The target is a carrier domain-containing protein from Streptomycetaceae.

Target sequence: MKVEEVVRCLLTDKFGVDASDIESHVPLRRLRMDSLALEELRLLVEERLDVDLDAVELTSRDTVGHLLGAVQSAARNGGTA

Starting nanobody, numbered sequentially along its chain: EVQLVESGGGLVQPGGSLRLSCAASGFPFSGTRMSWVRQAPGKGLEWIGRIGKNGKAYYNPSLKSLVTISRDNSKNTLYLQMNSLRAEDTATYYCATARRKGGGYGRLAYWGQGTTVTVSS

In silico complex, binder last:
Amino acid sequence: MKVEEVVRCLLTDKFGVDASDIESHVPLRRLRMDSLALEELRLLVEERLDVDLDAVELTSRDTVGHLLGAVQSAARNGGTA
Amino acid sequence: EVQLVESGGGLVQPGGSLRLSCAASGFPFSGTRMSWVRQAPGKGLEWIGRIGKNGKAYYNPSLKSLVTISRDNSKNTLYLQMNSLRAEDTATYYCATARRKGGGYGRLAYWGQGTTVTVSS
């Protein structure tokens, strides 16, 4: 299960984001991801990938690429738990 | 059953402070992450922050200097301390949690009724 595929599916299926709008350089605010939506995305990602994202800060100014990189890093480091 | 009851809201002057409480029951509070969310009149929901079971809190960066989240596990109570309040902080404040059960994980599924804070001169 690849991180990018999981995050993309969550954005489209749970948050209604158009798949064509999900590009690495796009700020999350342009996907209409407000602060509550970002917190819920964190929870869904933690659940689906069994990773700990507590220390990862997500803001609407971050890009899709930043989000993916942060989750990928957490998945590599947290895979033993 | 999960119950969350917020209290401590009211009318406060600009620059004032308030501490909100959230009394929790029906789940293992001490092992559960808790969140605060607010909604200003006519606006969408805004996430304030979360606190883990170890007492470490994380905040919405835009609100970080205004709020402090704490918990007292012996009283099953979550707190939100607010300082230097402004008119734009007028909102209904909710505590909420995501409880992992079955296949419906990841969303803030349980919410209190909210407590209203009005900041007005």

All structures and binding outcomes described here are computed, not measured.

## Mutant 1: positions 58 and 106

With binder tyrosine 58 changed to methionine and glycine 106 to histidine, predicted binding drops. In CDR2, Met58 trades the ring's contact with target Asp54 for one with Glu57. In CDR3, Gly106 skims a target helix from Glu40 to Glu47, whereas His106 grazes only Leu43. Either substitution could be responsible. The starting design remains the template, the best design so far and the basis of the next mutant.

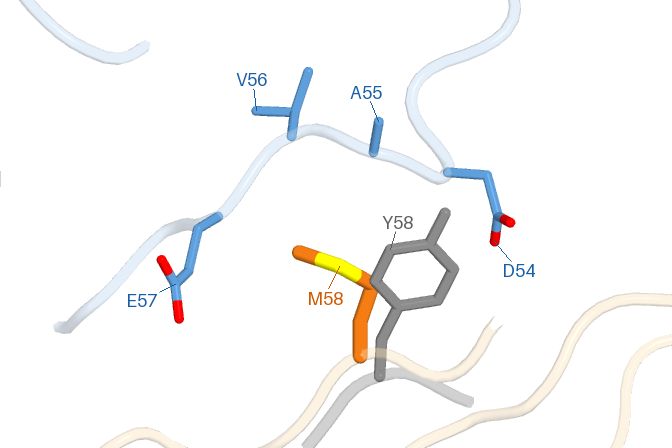
Tyrosine 58 (gray) to methionine (orange), with target Asp54, Ala55 and Glu57 in blue. In every panel, a dashed line is a polar contact in that particular model; only those that persist from model to model count as bonds in the text.

## Mutant 2: positions 31 and 52

For glycine 31 to aspartate with glycine 52 to asparagine, the prediction is that binding is up. Neither glycine holds a target contact, nor does Asp31 in CDR1. Asn52 in CDR2 adds a hydrogen bond to target Asp54, the likelier source of the gain, since an amide pairs well with a carboxylate. Both substitutions enter the template.

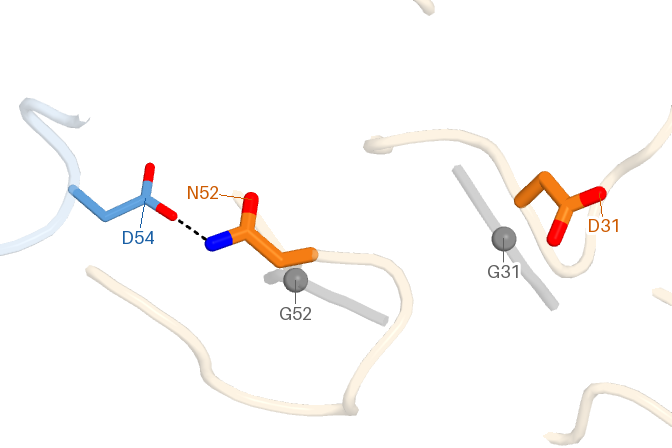
Glycine 52 to asparagine and glycine 31 to aspartate, with target Asp54.

## Mutant 3: positions 50 and 52

Arginine 50 to leucine with asparagine 52 to serine gives a large loss in predicted affinity. In CDR2, Arg50 forms salt bridges with target Glu39 and Asp54, which nonpolar leucine cannot replace. Ser52 touches target Asp54 without the hydrogen bond. New salt bridges from binder Arg33 and Lys53 apparently fail to compensate.

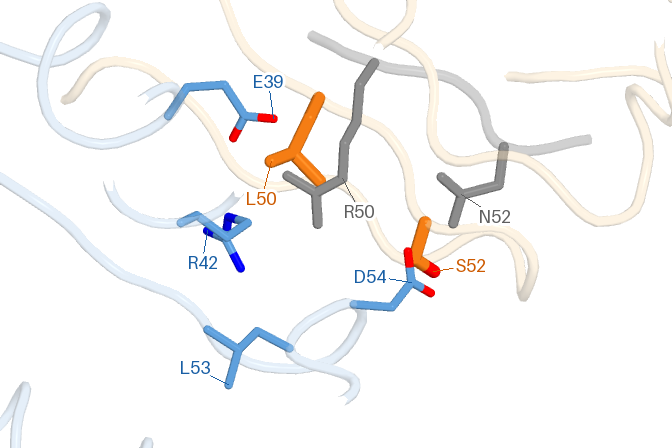
Arginine 50 to leucine and asparagine 52 to serine, with target Glu39, Arg42 and Asp54.

## Mutant 4: positions 58 and 100

When tyrosine 58 to serine and arginine 100 to lysine are introduced, modelled binding is essentially unchanged. Lys100 in CDR3 gains a salt bridge to target Glu47, but the small Ser58 only brushes target Asp54, and binder Arg33 loses its bridge to that residue. These effects may cancel, and the template stays.

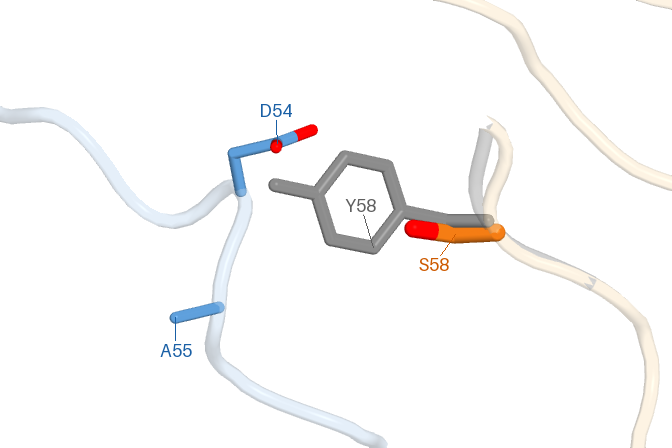
Tyrosine 58 to serine, with target Asp54 and Ala55.

## Mutant 5: positions 104 and 107

Under glycine 104 to arginine and arginine 107 to lysine, both in CDR3, the interaction is expected to be about the same. Arg104 finds no lasting partner. Lys107 still lies against target Glu40 but lacks the arginine's salt bridge to it and hydrogen bond to the target Lys14 backbone, suggesting that these add little. Neither substitution is kept.

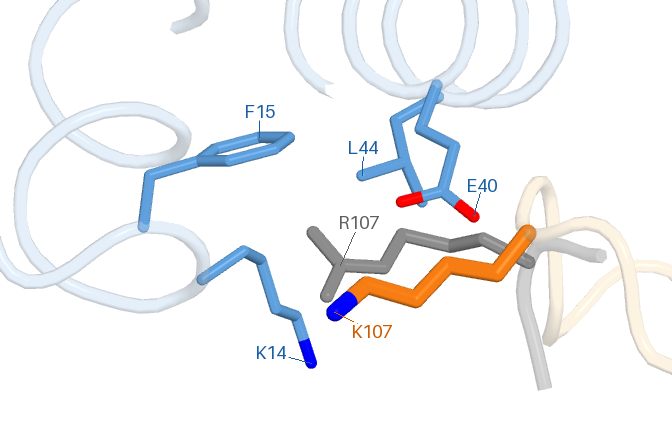
Arginine 107 to lysine, with target Lys14, Glu40 and Leu44.

## Mutant 6: positions 33 and 108

With arginine 33 to proline and leucine 108 to aspartate, the modelled interaction is undermined. CDR1 loses Arg33's salt bridges to target Glu46 and Asp54, CDR3 loses Leu108's contact with target Leu43, and the binder shifts position. Neither new residue engages the target. Aspartate is plausibly a poor fit beside a leucine on an acidic helix, though proline may also contribute.

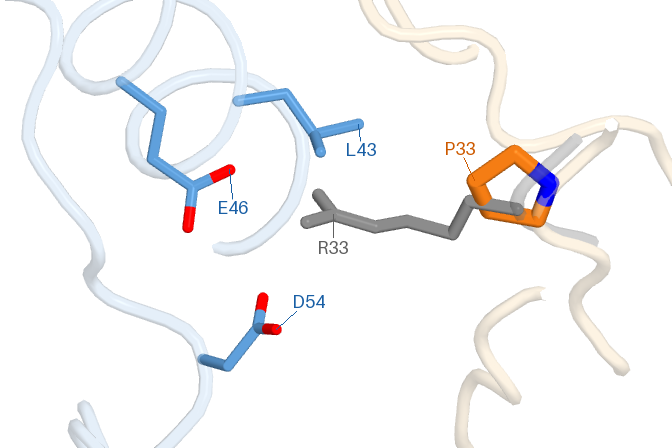
Arginine 33 to proline, with target Leu43, Glu46 and Asp54.

## Mutant 7: positions 50 and 100

Given arginine 50 to asparagine and arginine 100 to tryptophan, predicted binding falls. Asn50 offers a hydrogen bond to target Glu39 in place of salt bridges to Glu39 and Asp54. Position 100 has no stable contact before or after, so the lost charge and reach at position 50 are the likely cause.

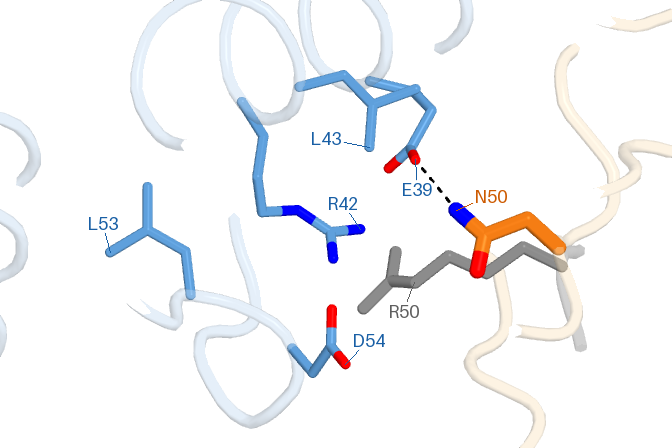
Arginine 50 to asparagine, with target Glu39, Arg42 and Asp54.

## Mutant 8: positions 100 and 104

For arginine 100 to glycine with glycine 104 to tyrosine, computed binding is flat. Arg100 has no regular partner to lose. Tyr104 rests against target Glu47, where glycine only grazed target Lys14, but the added contact brings no evident benefit. The template is unchanged.

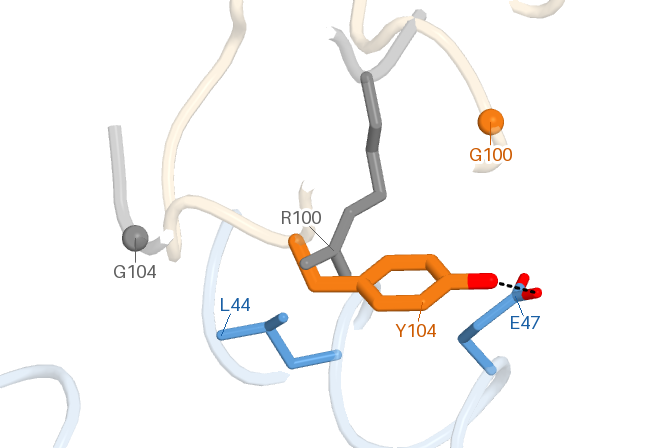
Glycine 104 to tyrosine and arginine 100 to glycine, with target Leu44 and Glu47 and the old binder overlaid on the new pose.

## Mutant 9: positions 50 and 100

Arginine 50 to histidine with arginine 100 to methionine gives a loss in predicted affinity. Met100 stays out of the interface. His50 reaches both target Glu39 and Asp54, but through hydrogen bonds instead of salt bridges. A mostly neutral side chain seems insufficient between these acids.

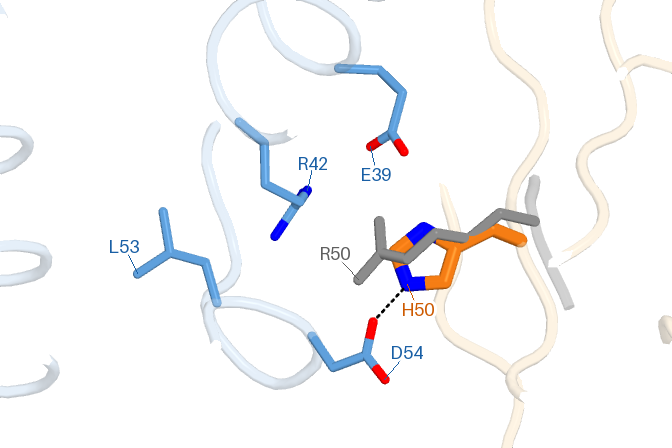
Arginine 50 to histidine, with target Glu39, Arg42 and Asp54.

## Mutant 10: positions 50 and 104

When arginine 50 to tyrosine and glycine 104 to leucine are introduced, predicted binding is greatly weakened. The binder cannot be placed reliably, so its new contacts are unknown. Losing Arg50's salt bridges is a plausible cause.

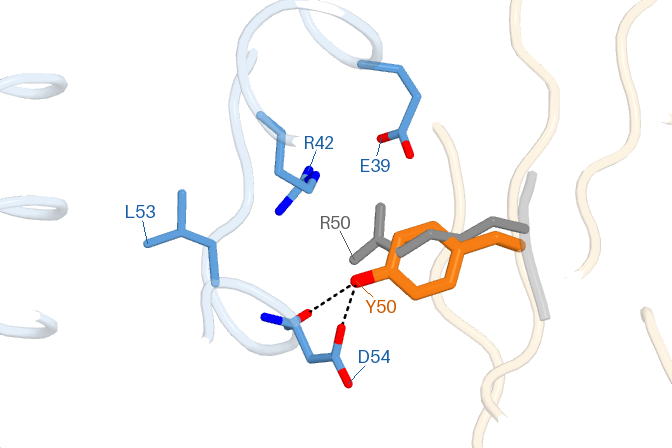
Arginine 50 to tyrosine, with target Glu39, Arg42 and Asp54.

## Mutant 11: positions 104 and 107

Under glycine 104 to alanine and arginine 107 to glycine, binding is expected to be largely unaffected. Ala104 skims target Lys14 just as glycine does. Gly107 gives up the salt bridge to target Glu40 and close contact with Leu44, again suggesting that Arg107 is dispensable. The template stays.

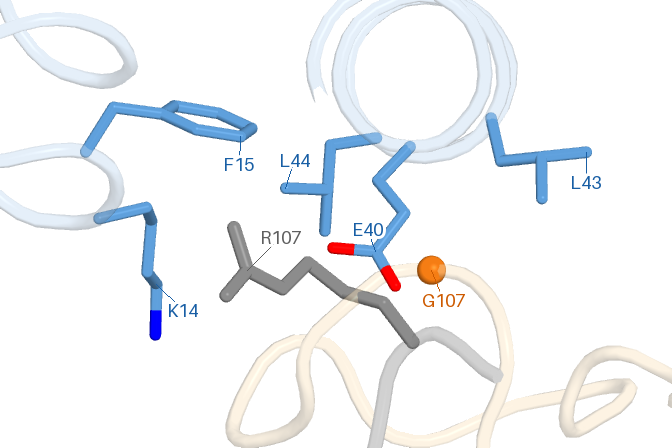
Arginine 107 to glycine, with target Lys14, Glu40 and Leu44.

## Mutant 12: positions 33 and 98

With arginine 33 to serine and alanine 98 to proline, the modelled interaction is reinforced. Ser33 gives up the bridges to target Glu46 and Asp54, while Pro98 in CDR3 sets its nonpolar ring against target Leu43, which alanine hardly reaches.

CDR2 also rearranges: Asn52 moves its hydrogen bond to the target Asp54 backbone, Arg50 adds one to the target Val56 backbone, and Lys53 bridges to target Asp52. This fit may outweigh the lost contacts, though neither substitution can be credited alone. Both join the template.

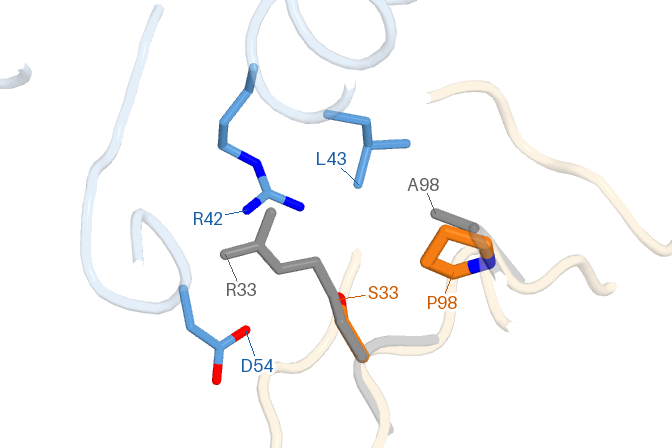
Arginine 33 to serine and alanine 98 to proline, with target Arg42, Leu43 and Asp54 and the old binder overlaid on the new pose.

## Mutant 13: positions 33 and 52

Given serine 33 to threonine and asparagine 52 to leucine, predicted binding drops. Thr33 makes no lasting contact. Leu52 touches target Asp54, but its side chain cannot hydrogen bond to the backbone there. Binder Arg50 and Lys53 also lose bridges to target Asp54 and Asp52, respectively, so Asn52 may help organize its neighbours.

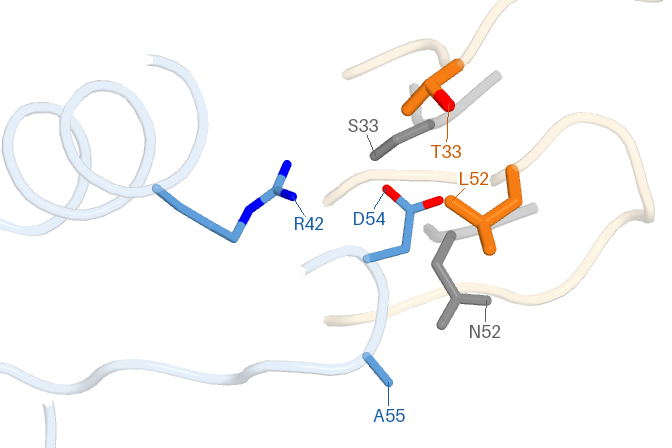
Asparagine 52 to leucine and serine 33 to threonine, with target Arg42, Asp54 and Ala55.

## Mutant 14: positions 52 and 58

For asparagine 52 to aspartate with tyrosine 58 to threonine, computed binding is sharply down. Asp52 puts a negative charge beside target Asp54, probably repelling it. Thr58 bonds to the target backbone but lacks the ring's contacts with target Ala55 and Glu57. Binder Lys53 loses its bridge to target Asp52, and a new one from binder Lys56 to target Asp54 does not rescue the mutant.

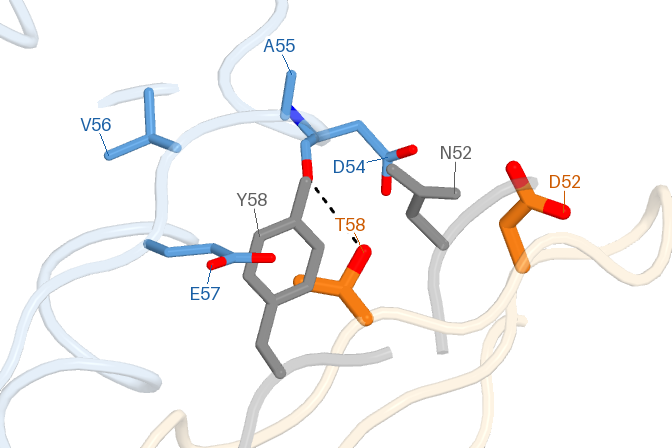
Tyrosine 58 to threonine and asparagine 52 to aspartate, with target Asp54, Ala55 and Glu57.

## Mutant 15: positions 98 and 106

Proline 98 to phenylalanine with glycine 106 to phenylalanine gives a large loss in predicted affinity. Phe98 still meets target Leu43, but Gly106's backbone hydrogen bonds to target Leu44 and Glu47 disappear. The binder shifts, and its Leu108 leaves target Leu43. The bulky rings probably keep CDR3 from lying close to the helix.

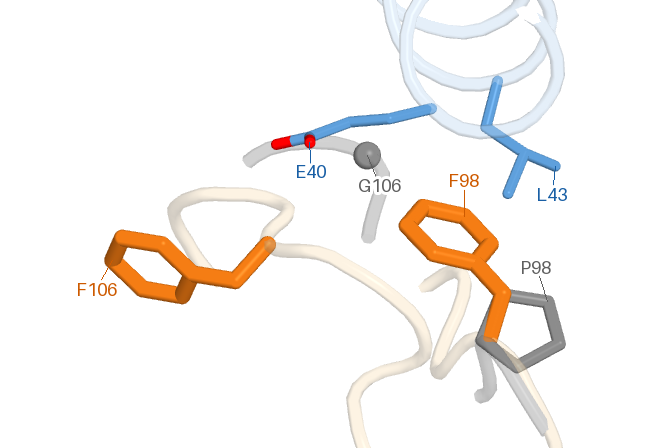
Glycine 106 and proline 98 to phenylalanine, with target Glu40 and Leu43 and the old binder overlaid on the new pose.

## Mutant 16: positions 50 and 106

When arginine 50 to serine and glycine 106 to asparagine are introduced, modelled binding is severely weakened. No dependable arrangement of the complex emerges to explain this. The mutant removes both the charge between target Glu39 and Asp54 and the glycine against the helix, and either could matter.

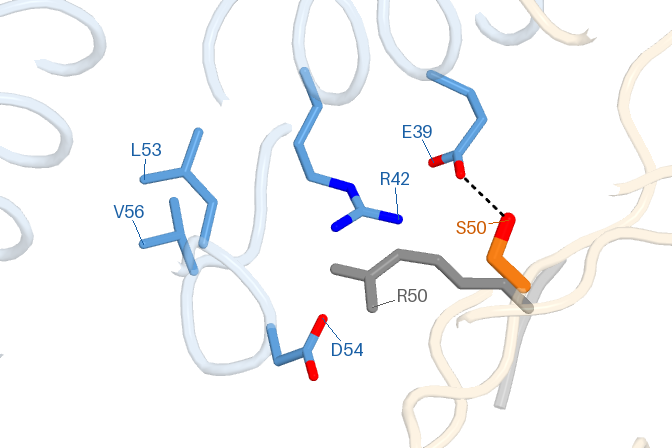
Arginine 50 to serine, with target Glu39, Asp54 and Val56.

## Mutant 17: positions 99 and 104

Under arginine 99 to alanine and glycine 104 to arginine, the interaction is predicted to be favoured. Position 99 in CDR3 has no stable contact either way. Where glycine only brushes target Glu47, Arg104 lies along target Glu46 and Glu47, forms a salt bridge with Asp50 and hydrogen bonds to the Val51 backbone.

A long, positive side chain suits this acidic patch. Yet Arg104 finds no partner in mutant 5, so its value probably depends on the surrounding residues, perhaps Pro98 or Ala99. Both substitutions are kept.

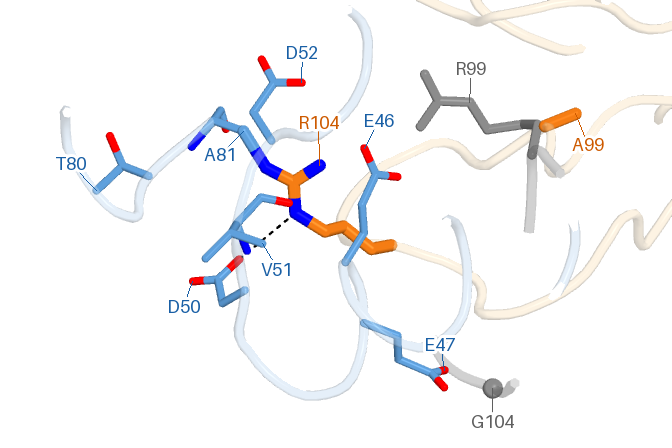
Glycine 104 to arginine and arginine 99 to alanine, with target Glu46, Glu47, Asp50 and Val51 and the old binder overlaid on the new pose.

## What the target wants

Mutant 17 is the best design overall, with a confidently modelled interface and far better predicted binding than the start. It carries Asp31, Ser33, Asn52, Pro98, Ala99 and Arg104.

Final sequence: EVQLVESGGGLVQPGGSLRLSCAASGFPFSDTSMSWVRQAPGKGLEWIGRINKNGKAYYNPSLKSLVTISRDNSKNTLYLQMNSLRAEDTATYYCATPARKGGRYGRLAYWGQGTTVTVSS

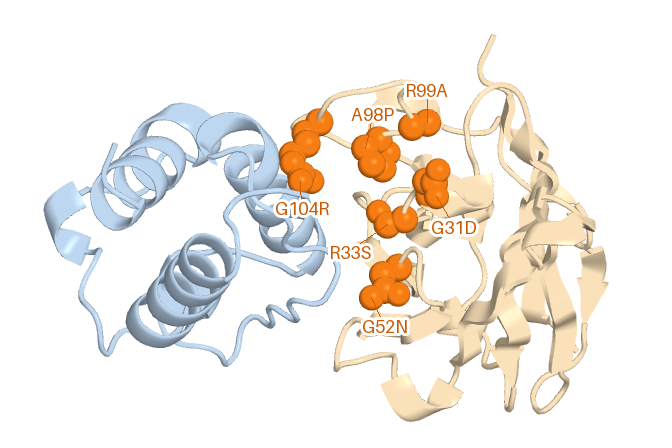
The final complex, with the target pale blue, the binder pale orange and side chains that differ from the start as orange spheres.

The predictions favour well-placed positive charges and hydrogen bond donors against this acidic surface. In CDR2, Arg50 spans target Glu39 and Asp54, while Asn52, Lys53 and the aromatic Tyr58 hold the target loop from Asp52 to Glu57. In CDR3, they favour nonpolar Pro98 and Leu108 on target Leu43, a small Gly106 against the helix, and Arg104 reaching target Asp50. Framework Leu45 and Trp47 cover target Leu36.

Not every charge is needed, as binder Arg33, Arg99, Arg100 and Arg107 all appear replaceable. Every mutant that replaces Arg50, however, has weaker predicted binding. The predictions also argue against leucine or aspartate at 52, larger residues at 106 and aspartate at 108, although each is tested only alongside another substitution.